The target is the core-binding (CB) domain of the XerD-like tyrosine recombinase from Streptococcus mutans serotype c.

Target sequence: MITFISKFLASKSLTLNSQKSYLYDLQQFAEIIGEEVTPNKLKLYEQSLADLKVSAKKRKISAVNQFLFFLY

Starting minibinder: MEEAKKELAEKLESKIQEALKEAKGKSGSERQEYIELARELAKTYIFFGRPEPLPTPNQKTALALYNGDDPDELVEKVSN

Computed backbone of the complex, before any changes:
Amino acid sequence: MITFISKFLASKSLTLNSQKSYLYDLQQFAEIIGEEVTPNKLKLYEQSLADLKVSAKKRKISAVNQFLFFLY
Amino acid sequence: MEEAKKELAEKLESKIQEALKEAKGKSGSERQEYIELARELAKTYIFFGRPEPLPTPNQKTALALYNGDDPDELVEKVSN
Repeated sequence: MITFISKFLASKSLTLNSQKSYLYDLQQFAEIIGEEVTPNKLKLYEQSLADLKVSAKKRKISAVNQFLFFLY
Repeated sequence: MEEAKKELAEKLESKIQEALKEAKGKSGSERQEYIELARELAKTYIFFGRPEPLPTPNQKTALALYNGDDPDELVEKVSN
């Protein structure tokens, strides 16, 4: 999972600040998911965002969605 | 396996409705933040719903959000 994050980020034209933001969000996602993306793990990930403000939730879910579409 | 997928789909549908309901009481940038959250949840839903050529009625709202259809119309349809 983590090794694919670097490949994903390299495939996009991002500023340094954007790369840092995506990397942070995607590393947190990978820590919860582990090796395999499953519906139960995605439920756990979404639950982990419960305390965040709407803007932070949106940003993290957007980064995760883009990464998942890259993997899938 | 299908049960876990169904539970995720139902949770995402519920979260989309919650976000649209929150947007209904807001204006300006706050409204847009909740609409954008609903849109991102819809993307996740499309990804983990049935992506095959058998879209469900539940995907209709999520697809409308995903495609950038009029979010104000979708917000108005949400019941309290």

All structures and binding outcomes here are computed predictions, and none comes from an experiment.

## Step 1: L8Y

Leu8, in the binder's first helix, rests against target Pro39, Leu42 and Lys43. Its replacement with tyrosine is predicted to be harmless but no improvement, and is not kept. Tyr8 holds those contacts and hydrogen-bonds to target Glu46. Losses elsewhere, including binder Lys15's contact with Glu46, may cancel the gain.

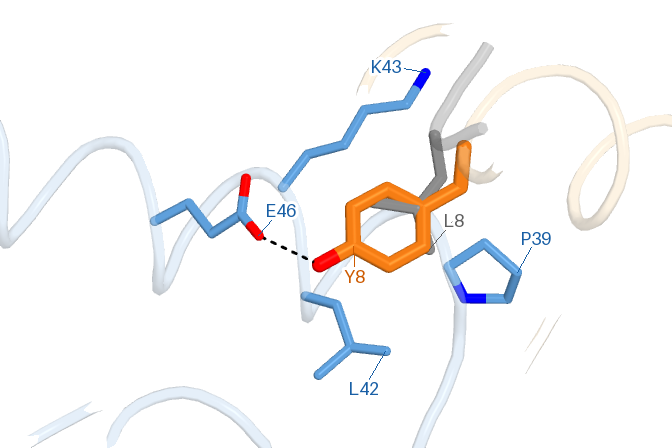
L8Y, with the old side chain gray, the new one orange, and target Pro39, Leu42, Lys43 and Glu46 blue. The close-ups each come from a single predicted structure, whose polar contacts are dashed; a bond that most other predictions lack is treated as absent in the text.

## Step 2: F47L

Phe47, in the binder's second helix, lies against target Leu68, Phe69 and Tyr72. With leucine, the modelled interaction is about as strong, and the starting sequence remains the working design. The smaller side chain misses Tyr72, which suggests that this contact is dispensable.

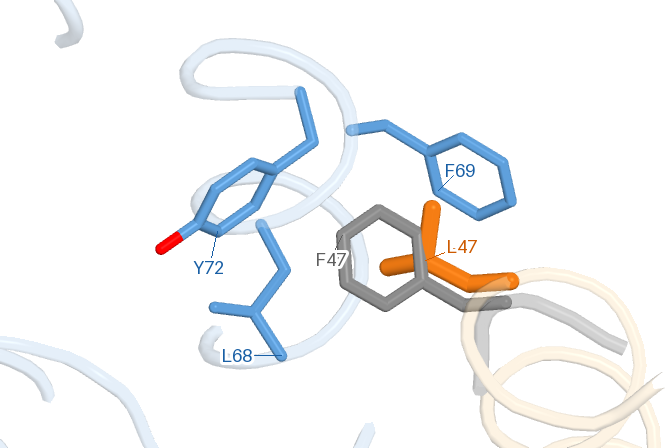
F47L beside target Leu68, Phe69 and Tyr72.

## Step 3: K11H

Binder Lys11, in the first helix, touches target Lys43. The histidine variant is predicted to bind more tightly and becomes the working design. His11 keeps that contact, reaches target Glu46 and Gln47, and hydrogen-bonds to Glu46, while binder Leu37 picks up target Lys58. A compact polar ring probably suits this patch, pairing with the carboxylate while putting less positive charge beside target Lys43.

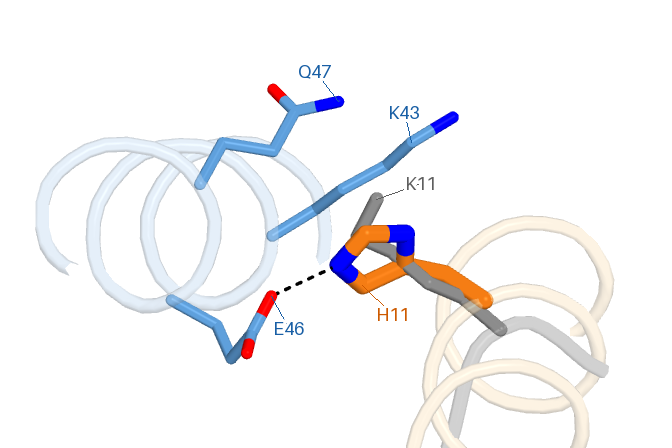
K11H beside target Lys43, Glu46 and Gln47.

## Step 4: A4Q

Ala4, early in the binder's first helix, only grazes target Pro39 and Asn40. Glutamine leaves predicted binding essentially unchanged and is not adopted. It sits more fully against both residues, but extra contact at this edge seems to add little.

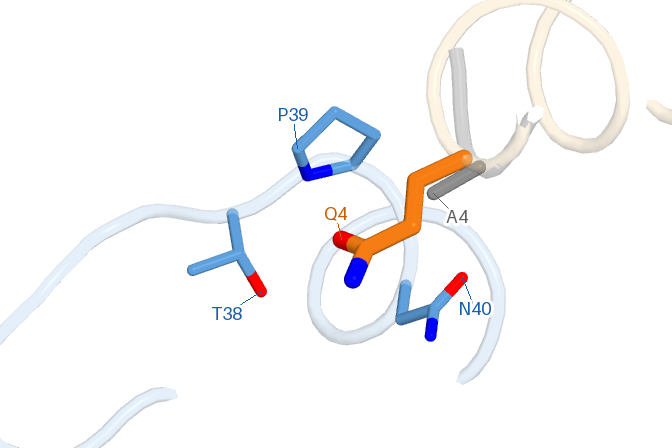
A4Q near target Thr38, Pro39 and Asn40.

## Step 5: K5E+Q32R+E52P

Binder Lys5 brushes target Pro39, while Gln32 in the second helix and Glu52 in a loop have no lasting target contact. The combination comes out level in the prediction and is dropped. Binder Glu5 and Ala4 settle against Pro39, but binder Phe47 loses target Tyr72.

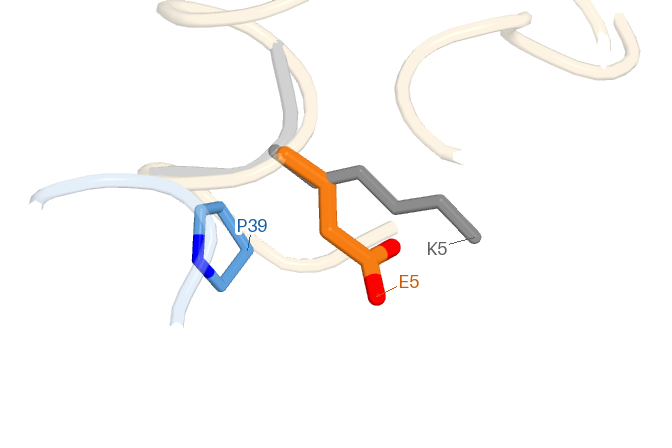
K5E next to target Pro39.

## Step 6: Q17N+K77Q+V78A

Binder Gln17 is in the first helix, and Lys77 and Val78 are near the C-terminus. None consistently touches the target. Their replacement is expected neither to help nor to hurt, so the working design stands. The new residues also stay off the interface, the likely reason so little changes.

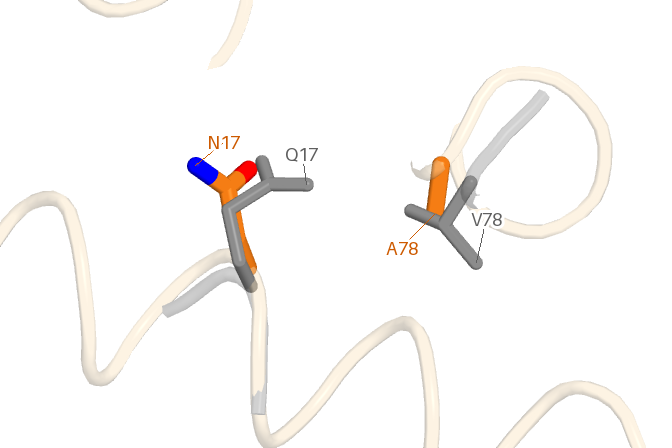
Q17N and V78A, with no target residue near enough to draw.

## Step 7: H11F+E13K+F48L

Binder His11 hydrogen-bonds to target Glu46, and binder Phe48, in the second helix, meets target Leu42, Leu68 and Tyr72. Binder Glu13 has no steady partner on the target. The modelled interaction gets weaker, and the set is discarded. Phe11 covers the same residues as histidine but cannot form its hydrogen bond, and neither Leu48 nor Lys13 holds a target contact. The missing bond and the uncovered hydrophobic patch are both plausible causes.

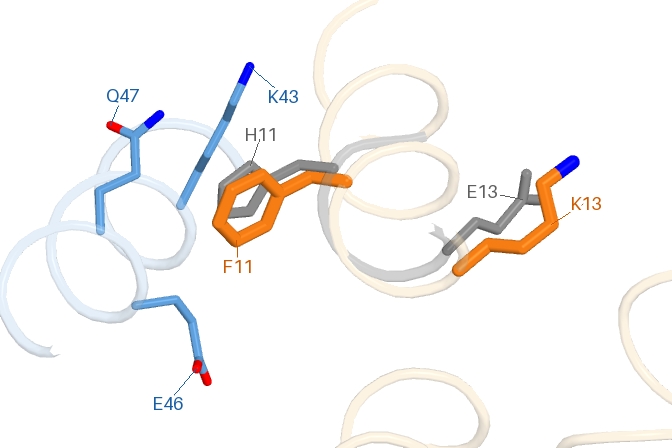
H11F and E13K, with target Lys43, Glu46 and Gln47.

## Step 8: H11Y+S14A+L54Q

Of these binder residues, only His11 engages the target, at Lys43, Glu46 and Gln47. The set is predicted to be harmless, without a gain, and is not carried forward. Tyr11 preserves those contacts and the hydrogen bond to Glu46, suggesting that another ring with a donor group can stand in for histidine.

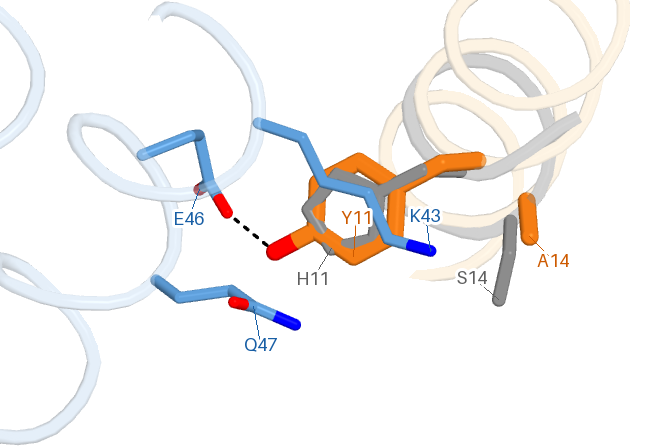
H11Y and S14A, with target Lys43, Glu46 and Gln47.

## Step 9: Y34F+E36D+F48W

Along the binder's second helix, Tyr34 touches target Val54, Glu36 forms a salt bridge with target Lys58, and Phe48 meets target Leu42, Leu68 and Tyr72. Predicted binding hardly moves, and the working design is unchanged. Phe34 still touches Val54, Asp36 retains the bridge, and Trp48 trades target Tyr72 for target Val37. Each replacement conserves the relevant chemistry, which probably explains the tolerance.

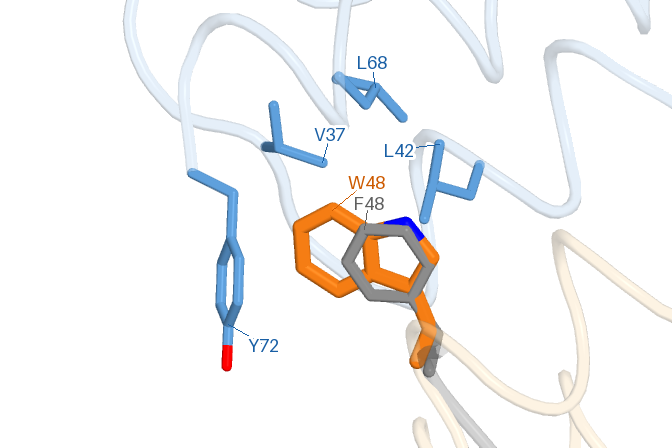
F48W among target Val37, Leu42, Leu68 and Tyr72.

## Step 10: E2S+G49F+D70G

Glu2, Gly49 and Asp70 are binder loop residues without stable target contacts. This variant comes out ahead in the prediction and becomes the working design. The new residues make no stable contacts either, so the interface does not explain the gain. Reduced negative charge or altered loop shape might contribute.

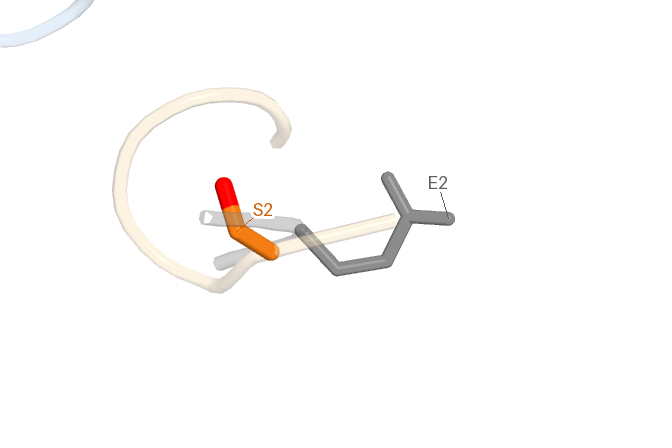
E2S, with no target residue within drawing range.

## Step 11: L8F+Y34I+K43Q

Binder Leu8 touches target Pro39, Leu42 and Lys43, and binder Tyr34 touches target Val54. The binder's own Lys43 skims target Asn65 and Phe69. The prediction is about even, and the replacements are left behind. Phe8 gives up Pro39, while Ile34 and Gln43 keep their predecessors' contacts. Target Val54 apparently does not need an aromatic partner.

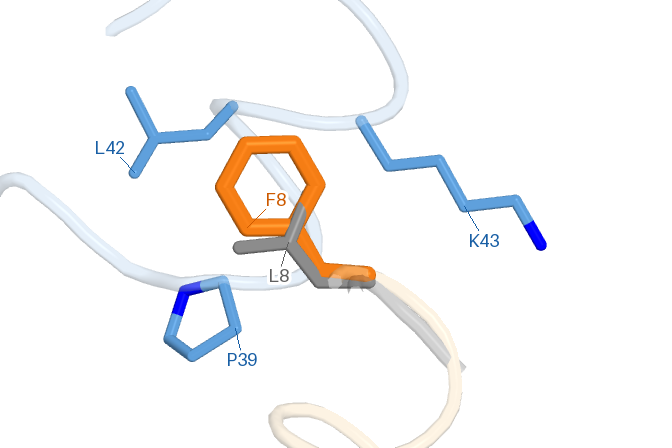
L8F beside target Pro39, Leu42 and Lys43.

## Step 12: E40L+L41M+T44L

In the binder's second helix, Glu40 and Thr44 hydrogen-bond to target Asn65. Glu40 also lies against target Ile61 and Ser62, and binder Leu41 against Ile61. Together the replacements are predicted to be harmful and are rejected. Leu40 and Leu44 make backbone hydrogen bonds to Asn65, and Met41 adds target Glu46, but the side-chain bonds to Asn65 disappear, as does binder Glu36's salt bridge. The Asn65 amide probably needs polar partners, though no replacement is tested alone.

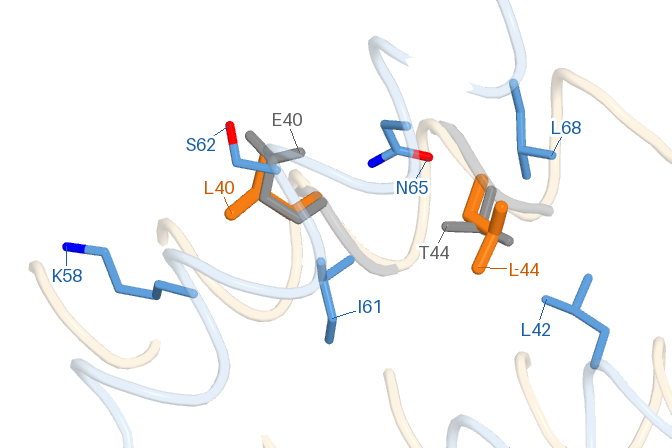
E40L and T44L, with target Lys58, Ile61, Ser62 and Asn65 among the residues drawn.

## Step 13: L8F+H11Y+P53F

Binder Leu8 and His11 together cover target Pro39, Leu42, Lys43, Glu46 and Gln47, while Pro53 is in a binder loop off the interface. The variant is predicted to bind more weakly and is not kept. Phe8 reaches Glu46, but Tyr11 makes no hydrogen bond to it, and binder Lys15 loses touch with it. Larger rings on neighboring helical turns may disturb the fit around this glutamate.

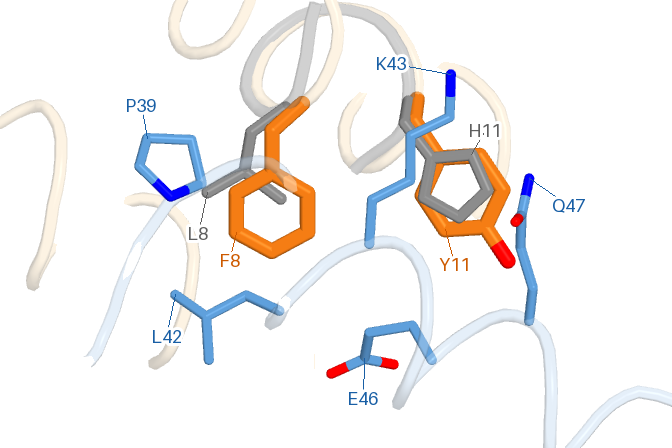
L8F and H11Y facing target Pro39, Leu42, Lys43, Glu46 and Gln47.

## Step 14: L8V+H11Y+L37N

Binder Leu8 and His11, whose partners include target Leu42 and Glu46, change alongside binder Leu37, which leans on target Val54 and Lys57. This set comes out behind in the prediction and is dropped. Tyr11 keeps the hydrogen bond to Glu46, but Val8 loses Leu42 and Asn37 loses Lys57. The likely cost is the nonpolar surface that the leucines supply.

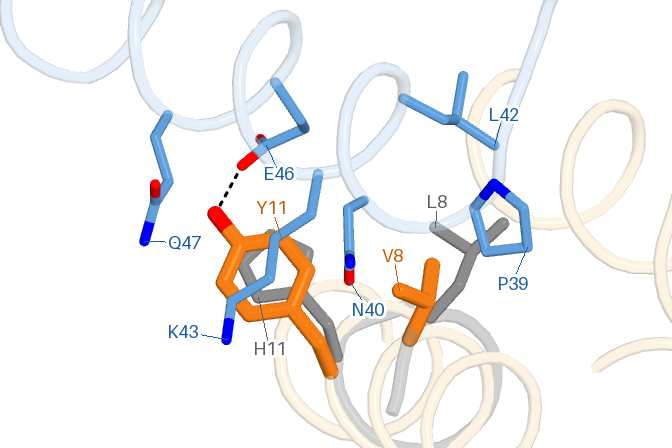
H11Y and L8V near target Pro39, Leu42, Lys43 and Glu46.

## Step 15: L8F+H11F+K43L

Binder Leu8 sits against target Pro39, Leu42 and Lys43, and His11 bonds to target Glu46. The binder's Lys43 lightly contacts target Asn65 and Phe69. Replacing them is expected to hurt, so the working design stays. Phe8 exchanges Pro39 for Glu46, Leu43 just grazes Asn65, and Phe11 offers no hydrogen bond. With binder Lys15 also leaving Glu46, poor polar pairing there is again a plausible cause.

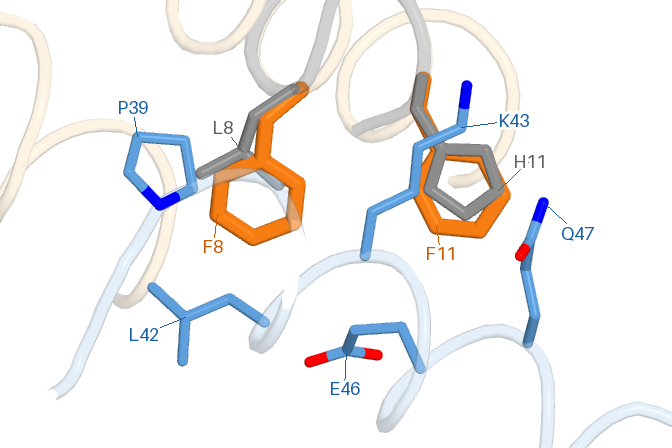
L8F and H11F facing target Pro39, Leu42, Lys43, Glu46 and Gln47.

## Step 16: H11Y+A38V+V78L

Binder His11 contacts target Lys43, Glu46 and Gln47, whereas binder Ala38 and Val78 have no regular target partner. The modelled interaction weakens, and the set is discarded. Tyr11 keeps those neighbors without the hydrogen bond. Binder Lys15 loses target Glu46, and binder Leu41 loses target Ile61. Since tyrosine is tolerated in step 8, its fit may depend on its surroundings, perhaps altered here by the bulkier Val38 in the second helix.

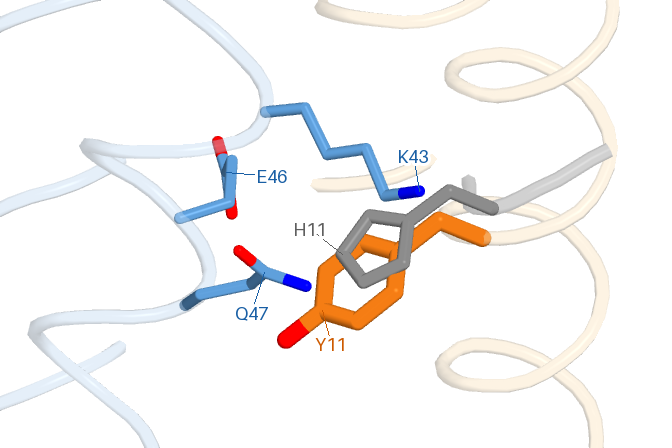
H11Y beside target Lys43, Glu46 and Gln47.

## Step 17: S14A+L54E+D69E

Ser14 in the binder's first helix and Leu54 and Asp69 in its loops make no sustained target contact. The replacements are predicted to be slightly helpful and enter the working design. No contact changes to explain this, although alanine may stabilize the helix.

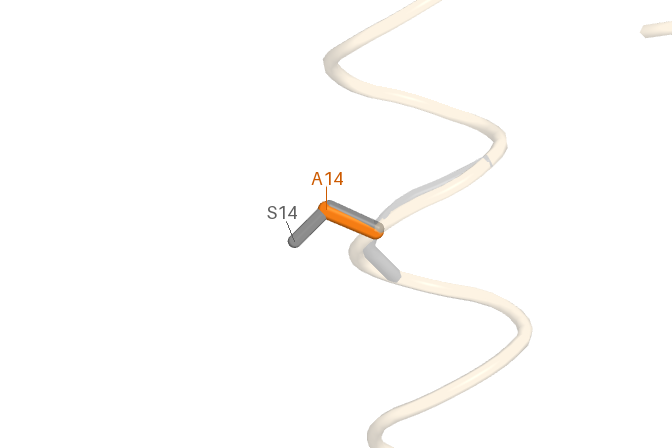
S14A, with no target residue close enough to show.

## Step 18: K5E+I46F+E52P

Binder Lys5 rests on target Pro39, while binder Ile46, in the second helix, and Glu52, in a loop, lack steady target contacts. The modelled interaction gets stronger, and all three replacements are kept. Glu5 still meets Pro39, Phe46 and Pro52 stay off the interface, and binder Leu37 gains target Lys58. K5E and E52P also appear in the neutral step 5, which hints at an indirect role for I46F, but the different backgrounds prevent firm credit.

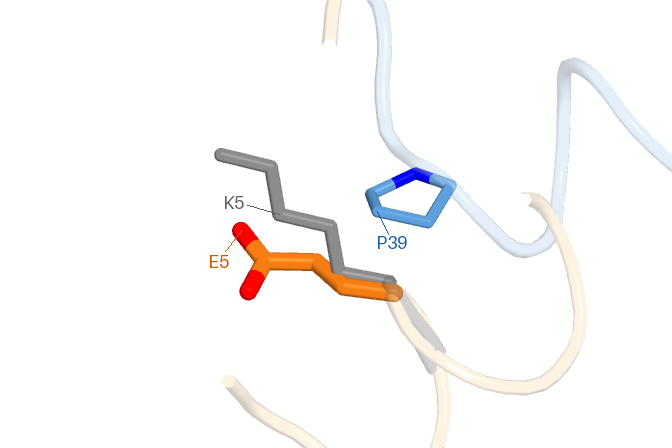
K5E against target Pro39.

## The final design

Step 18 gives the best design overall, far ahead of the start in the prediction. It carries E2S+K5E+K11H+S14A+I46F+G49F+E52P+L54E+D69E+D70G.

Final sequence: MSEAEKELAEHLEAKIQEALKEAKGKSGSERQEYIELARELAKTYFFFFRPPPEPTPNQKTALALYNGEGPDELVEKVSN

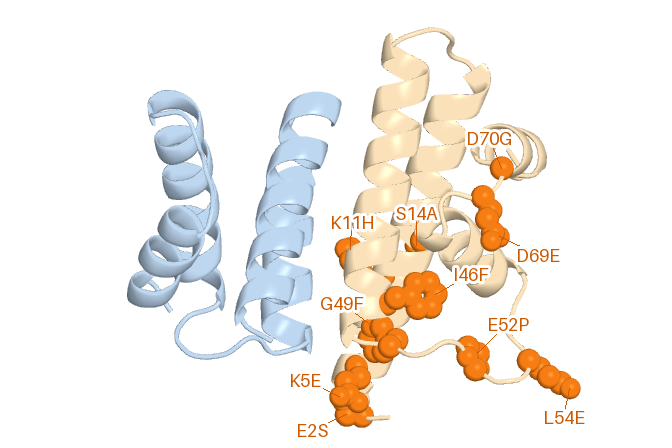
The final complex, with the target pale blue, the binder pale orange, and side chains that differ from the start as orange spheres.

## What the predictions favor

Several gains come from grouped replacements largely outside the interface, which give no clear side-chain rule. The interface itself rests on the binder's first two helices.

On the first, the predictions favor leucine at position 8, against target Pro39, Leu42 and Lys43, and histidine at position 11, hydrogen-bonded to target Glu46 with binder Lys15 alongside.

On the second, they favor nonpolar surface at positions 34 and 37 for target Val54, an acid at 36 for target Lys58, and polar Glu40 and Thr44 for target Asn65. Hydrophobic residues at 47 and 48 cover the patch around target Leu68, with leucine tolerated at 47 and tryptophan at 48.

The predictions argue against phenylalanine at binder position 11, shrinking positions 8 or 48, asparagine at 37, and leucines at 40 and 44, while tyrosine at 11 forms its hydrogen bond unreliably. These cautions all come from combined replacements, so each is an inference.